Side-chain replacements in a minibinder against a bacterial DUF86 protein

The surface this binder covers is a largely hydrophobic patch on a bacterial DUF86 domain-containing protein, formed by helices and the loops beside them. The binder is a 65-residue miniprotein with three helices. All structures and binding effects described here come from computation, and none has been measured.

Target sequence: MNKNILLYLNDILESIALVEQYVSGVKEEDFSRDKEKQDSVIRRLMIIGEAATRVPKEIRALSPDTQWRAIIGFRNVVIHEYAGVSMGRVWEIVEQELPPLKSQLTTLLSAVSSMAEGKGKSASGT

Starting binder: QKKLSAQQKAAAMLIAALNVSGSSDADEVIKAARKLYKKHKDKISEKQFKTVLKIAKKLVKENQQ

Modelled complex:
């Protein structure tokens, strides 16, 4: 049922916020030595990637500024070849891919809300 | 001060239209999309609106499977 698209988008935003919390004040060199943070971030990126796969690909294609392919592709690597997961790639996703995704989804959800509210209840204007 | 791209507006229109009736009635989804297009046609092209309609119809049919 596609009425859950907004729930999936919100789940992505919530998980991005958790990643931001986990790495707040953390440098890449510290992250590369901290297996507990690495595992926590990877788990959140997996959740983000799974929620992204639940957004219909036709909708994902309409947002070309979105980093959908990078995040879904990362999830696919983890599922099939966990030993192939690079901590440099994990950090790159956190630093380079998540911020533009967060911005685009925040803007998209605002636009959906504005369109729904713009339908206004003007039935009583006789 | 956020500017929406035409593609972002099309995606938002599609999502808003699909949330009507829970994506179960193609006629209701199409009516919602047309209404939203009339309100926002200076922000998305007619070509993009036709794409929104095609995708909406496809997703409603797949949801009924």

At the outset, the binder's first helix lies across target I5, L6, I59, L62, L108, A111, V112 and M115. Its second helix also reaches M115, and its third meets target P56 and E58. Every replacement is made in the binder and judged against the current lead, which is initially the starting sequence.

The first design makes the replacement Q7G in the first helix, where the glutamine rests against target L62. It is predicted to bind better and becomes the current lead. The glycine only grazes L62, while binder L59 gains a contact with target I59. Removing the side chain may let the binder settle more closely, enough to offset glycine's usual cost in a helix.

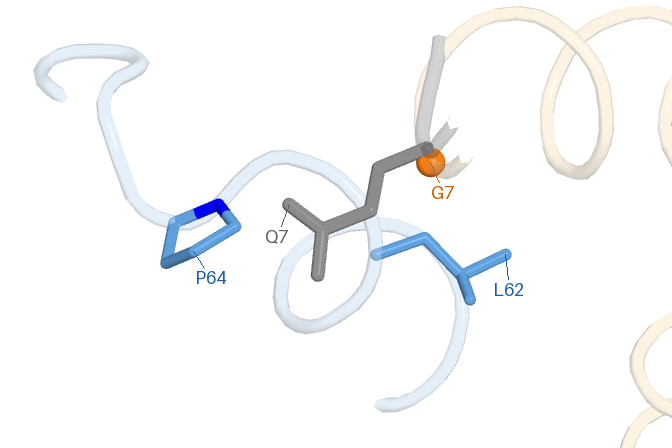
Q7G beside target L62 and P64, with the old side chain in gray, the new one in orange and the target's residues in blue. In every panel, a dashed line is a polar contact in that particular model; only those that persist from model to model count as bonds in the text.

A12M lengthens a first-helix alanine that nestles among target A111, V112 and M115. The change is predicted to be very harmful, and the design is set aside. No reliable binding arrangement emerges, so its contacts are unknown. The likely problem is space: a site that fits snugly around a methyl group may not admit methionine, however hydrophobic it is.

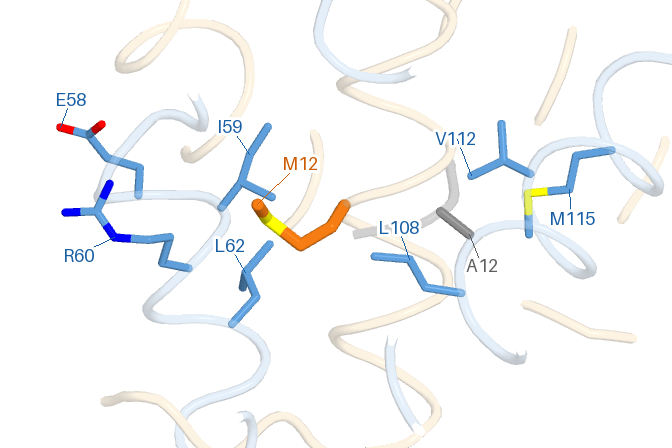
A12M, overlaid on the earlier design's pose, with target E58, I59, R60, L62, L108, V112 and M115.

In K9M+A32K, the first-helix lysine being replaced only brushes target M115, and the second-helix alanine has no lasting contact. The pair is computed to be favorable, and both replacements enter the current lead. M9 now lies against M115, and K32 donates a hydrogen bond to that residue's backbone. Binder A16 also gains contact with M115, while binder A12 loses target V112 and binder N19 loses target L6. A fuller embrace of M115 plausibly explains the gain, although the credit cannot be divided between the two replacements.

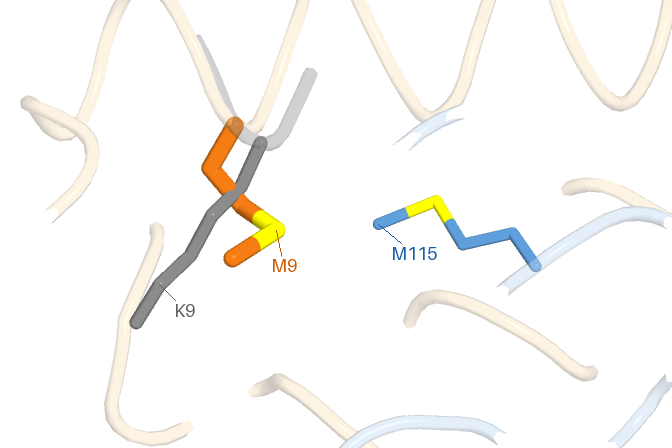
K9M next to target M115.

K39A+N63S shortens a second-helix lysine that skims target G118 and a third-helix asparagine that leans on target M1. This is predicted to be harmless but no improvement, so the current lead stays. A39 has no steady partner, and S63 only lightly meets target M1 and N2. Contacts so near the target's ends probably contribute little in this design.

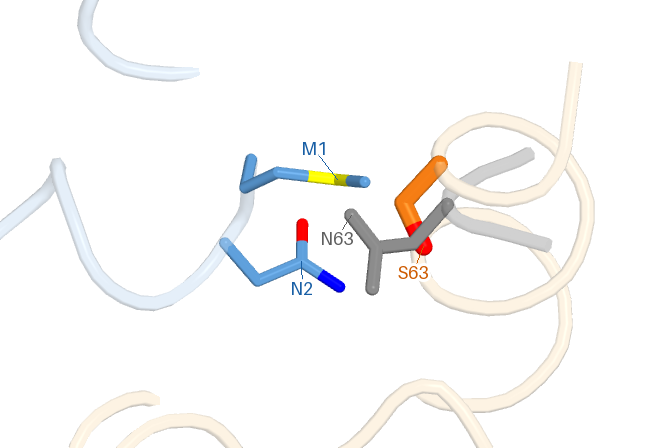
N63S with target M1 and N2.

Two residues that touch target N2 change in L18Y+S23E: a first-helix leucine, and a serine in the following loop that also hydrogen-bonds to it. The design is predicted to bind worse and is dropped. Y18 still meets N2 and binder V20 picks up target A116, but E23 makes no stable contact. Losing the serine's hydrogen bond may be the cost, though the larger ring at position 18 could also be responsible.

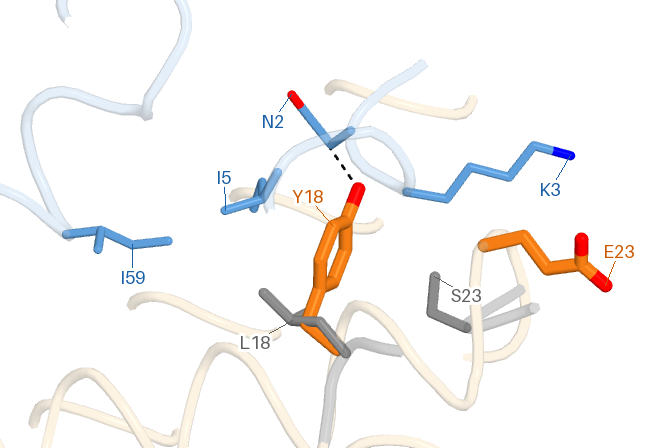
L18Y+S23E with target N2, K3, I5 and I59.

A11G+L14Y alters neighboring turns of the first helix, where the alanine sits against target L62 and the leucine against target I59. The combination is computed to be strongly unfavorable and is discarded. The binder cannot be placed on the target with confidence. Glycine may remove useful packing and loosen the helix, while tyrosine may crowd I59, and either could be enough.

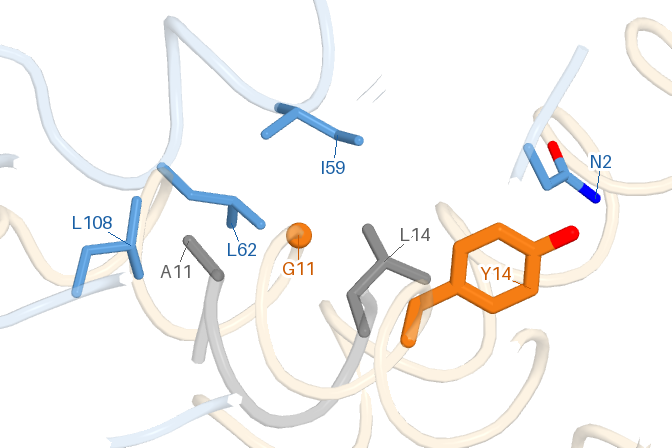
A11G+L14Y, overlaid on the earlier design's pose, with target N2, I59, L62 and L108.

A16F+E62A replaces a first-helix alanine touching target M115 and a third-helix glutamate with no regular target partner. Predicted binding is much worse, leaving the current lead in place. Here too, the model finds no dependable complex. A rigid phenyl ring in a space that held alanine is the more obvious suspect, but losing the glutamate could also affect the binder's own fold.

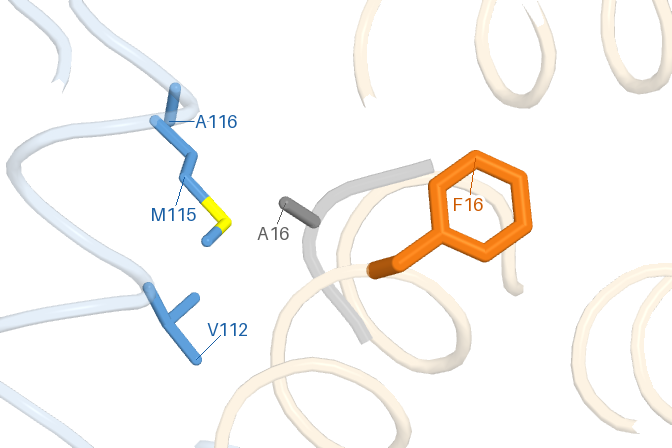
A16F, overlaid on the earlier design's pose, with target V112, M115 and A116.

A16T+S23W changes that same alanine against target M115, along with the loop serine that hydrogen-bonds to target N2. Together they are predicted to be helpful, and the design becomes the current lead. T16 touches both target M115 and A116, while W23 gives up the hydrogen bond and spreads across target N2, K3 and I5. Binder N19 regains target L6, although binder A12, L18 and N63 lose their packing with target A111, N2 and M1, respectively. Threonine probably adds a tolerable amount of bulk and tryptophan a broad contact surface, but neither is tested alone.

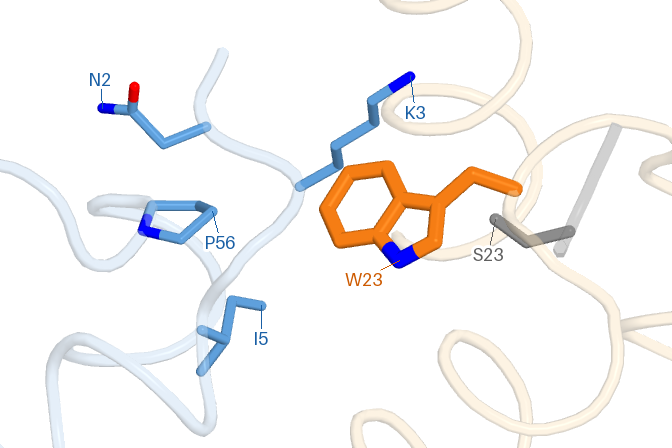
S23W with target N2, K3, I5 and P56.

G7A adds a methyl group to the glycine that lightly touches target L62 and S63. The result is computed to be unfavorable, so glycine stays. A7 makes only glancing contact with L62, and binder A10 loses its hold on that leucine. Since glycine outperforms both glutamine and alanine here, even a small side chain seems to hinder the helix's approach.

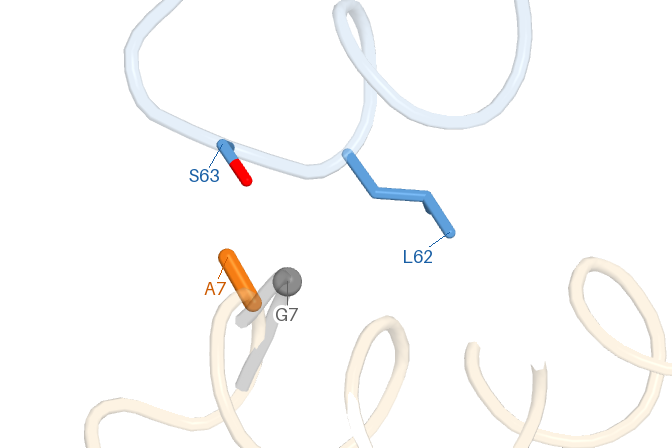
G7A beside target L62 and S63.

L14E+K32Q replaces the leucine lying against target I59 and the second-helix lysine, which no longer has a steady target contact in the current lead. This design is predicted to bind far worse and is not kept. It yields no trustworthy pose. Burying a charged glutamate against isoleucine would be costly, which makes L14E the likelier cause. Both designs that alter L14 fare badly, though each carries a second replacement.

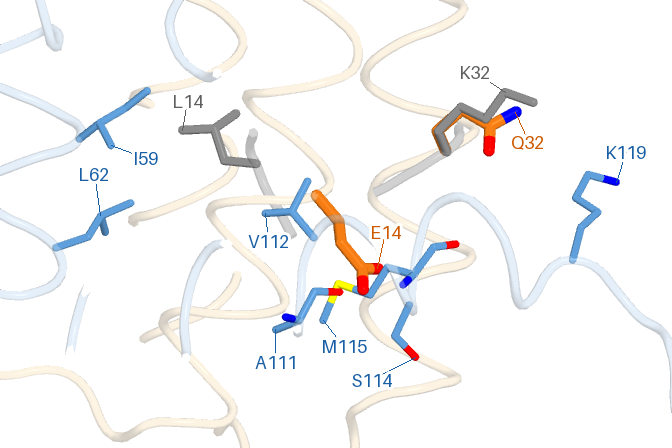
L14E+K32Q, overlaid on the earlier design's pose, with target I59, L62, A111, V112, S114, M115 and K119.

In K2R+L18Y, the lysine in the binder's opening loop grazes target S103 and T107, and the leucine now only brushes target I5 and I59. The pair is predicted to be very harmful, and the current lead is unchanged. R2 finds no lasting partner, Y18 presses against target N2 and I5, and binder K39 loses a hydrogen bond to the backbone of target G118. These contacts do not readily explain so large a drop. Tyrosine 18 now appears in two designs with poorer predictions, suggesting that it may disturb the fit, but it is never isolated.

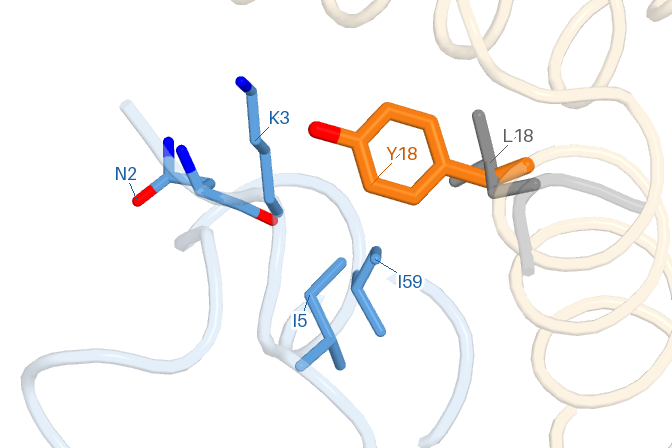
L18Y with target N2, K3, I5 and I59.

W23I exchanges the loop tryptophan covering target N2, K3 and I5 for a smaller, branched side chain. It is predicted to bind worse, so tryptophan is retained. I23 reaches only target M1. Hydrophobicity alone appears insufficient here, and the breadth of the indole ring is probably what lets it span this stretch of the target.

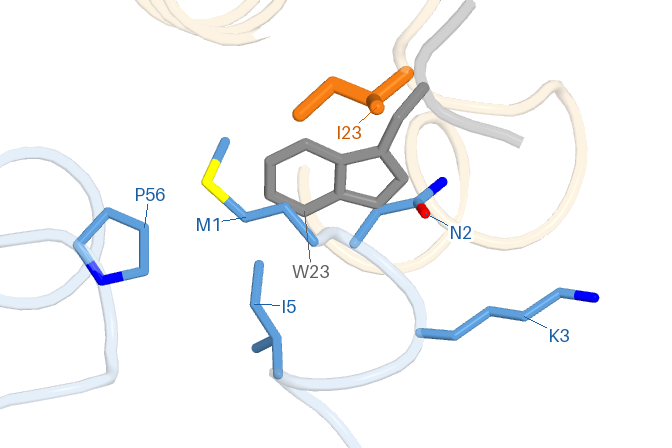
W23I with target M1, N2, K3, I5 and P56.

K2P puts proline in place of the lysine that skims target S103 and T107. The replacement is computed to be neutral and is not carried forward. P2 keeps a faint contact with T107, and binder L4 loses target A111. A residue this near the chain's start probably has little helical structure for proline to disrupt.

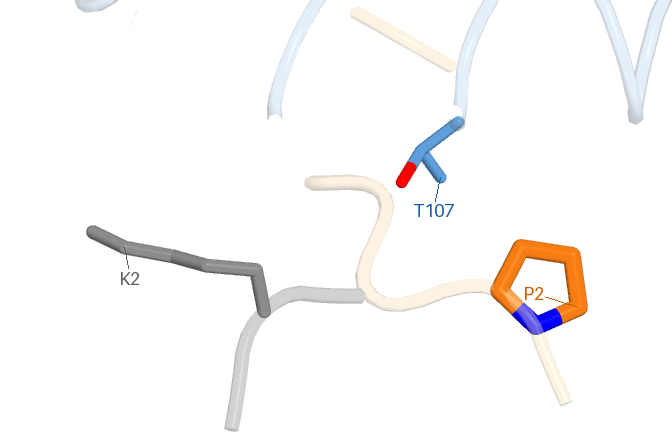
K2P beside target T107, with the old binder overlaid on the new pose.

K2P+N63Y combines that replacement of the lightly engaged lysine with one at the third-helix asparagine, which now just reaches target K3. Predicted binding is about the same, and neither is adopted. P2 again grazes target T107, while Y63 lies against K3. The added contact may be too exposed to solvent to count for much.

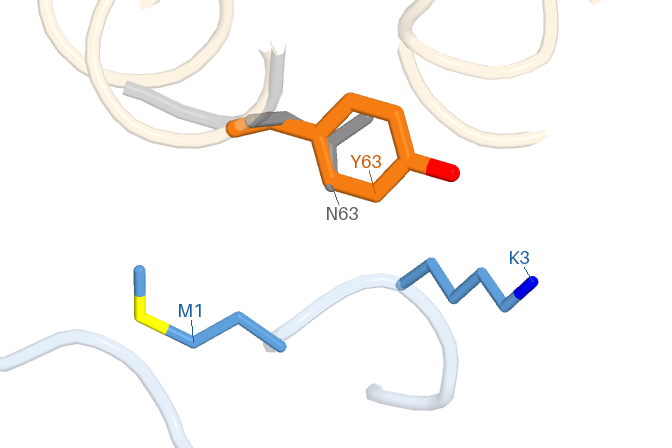
N63Y with target M1 and K3.

T51K lengthens a third-helix threonine in slight contact with target L62. It is predicted to be harmless, with no gain over the current lead, which stays. K51 makes fuller contact with L62, presumably through the hydrocarbon part of its side chain. Restraining a flexible lysine may cost about as much as that packing returns.

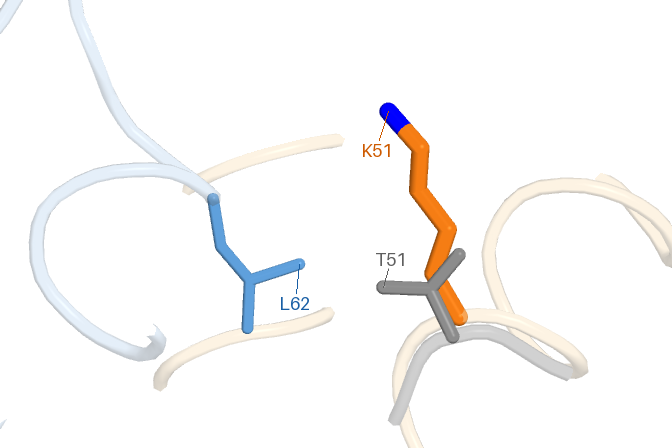
T51K next to target L62.

H40Y+T51K changes the second-helix histidine resting on target M115 as well as the threonine at the edge of target L62. This pair is computed to be neutral and is left out. Y40 keeps the contact with M115, K51 again leans on L62, and binder L4 loses target A111. One aromatic ring seems to serve about as well as the other beside this methionine.

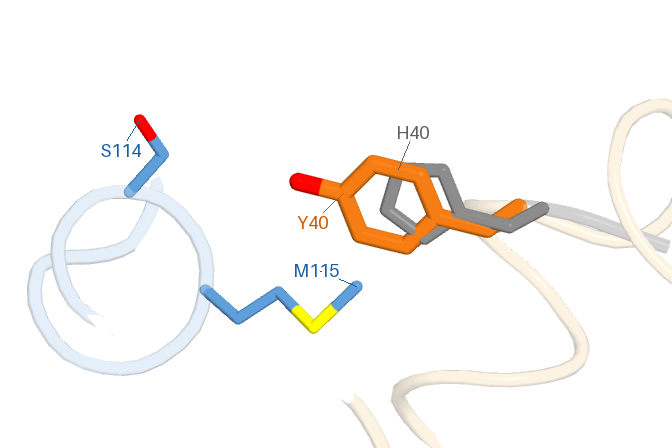
H40Y with target S114 and M115.

The best design overall is therefore the current lead, Q7G+K9M+A32K+A16T+S23W. It is predicted to bind far better than the starting binder, and its interface is modelled with confidence.

Final binder: QKKLSAGQMAAAMLITALNVSGWSDADEVIKKARKLYKKHKDKISEKQFKTVLKIAKKLVKENQQ

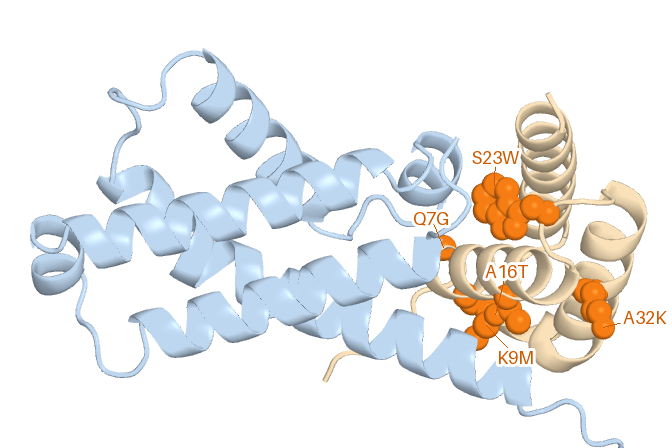
The whole final complex, with the target in pale blue, the binder in pale orange and the side chains that differ from the start as orange spheres.

The predictions favor a close-fitting, largely hydrophobic first helix against this target. Binder A10 and A11 meet target L62, L14 meets target I59, and I15 spans target I5, L6, I59 and V112. Position 7 does best as glycine and position 12 as alanine. Target M115 is a focal point, surrounded by binder M9, A12, M13, T16, L36 and H40, with modest bulk suiting position 16 and either histidine or tyrosine serving at 40. In the loop, position 23 favors a broad aromatic side chain over target N2, K3 and I5.

Around this core, binder I55 and L59 add packing near target P56, E58, I59 and L62. Binder K58 forms a salt bridge with target E58, although the like-charged binder E62 also lies close by. Binder Q8 and K39 hydrogen-bond to the backbones of target Q104 and G118, while the replacements at binder positions 51 and 63 and proline at position 2 make little predicted difference.

The predictions argue most directly against adding a side chain at position 7, lengthening the one at 12, or trading the tryptophan at 23 for isoleucine. With less certainty, because these come only in pairs, they also discourage glycine at 11, charge or a bulky ring at 14, and large aromatics at 16 and 18.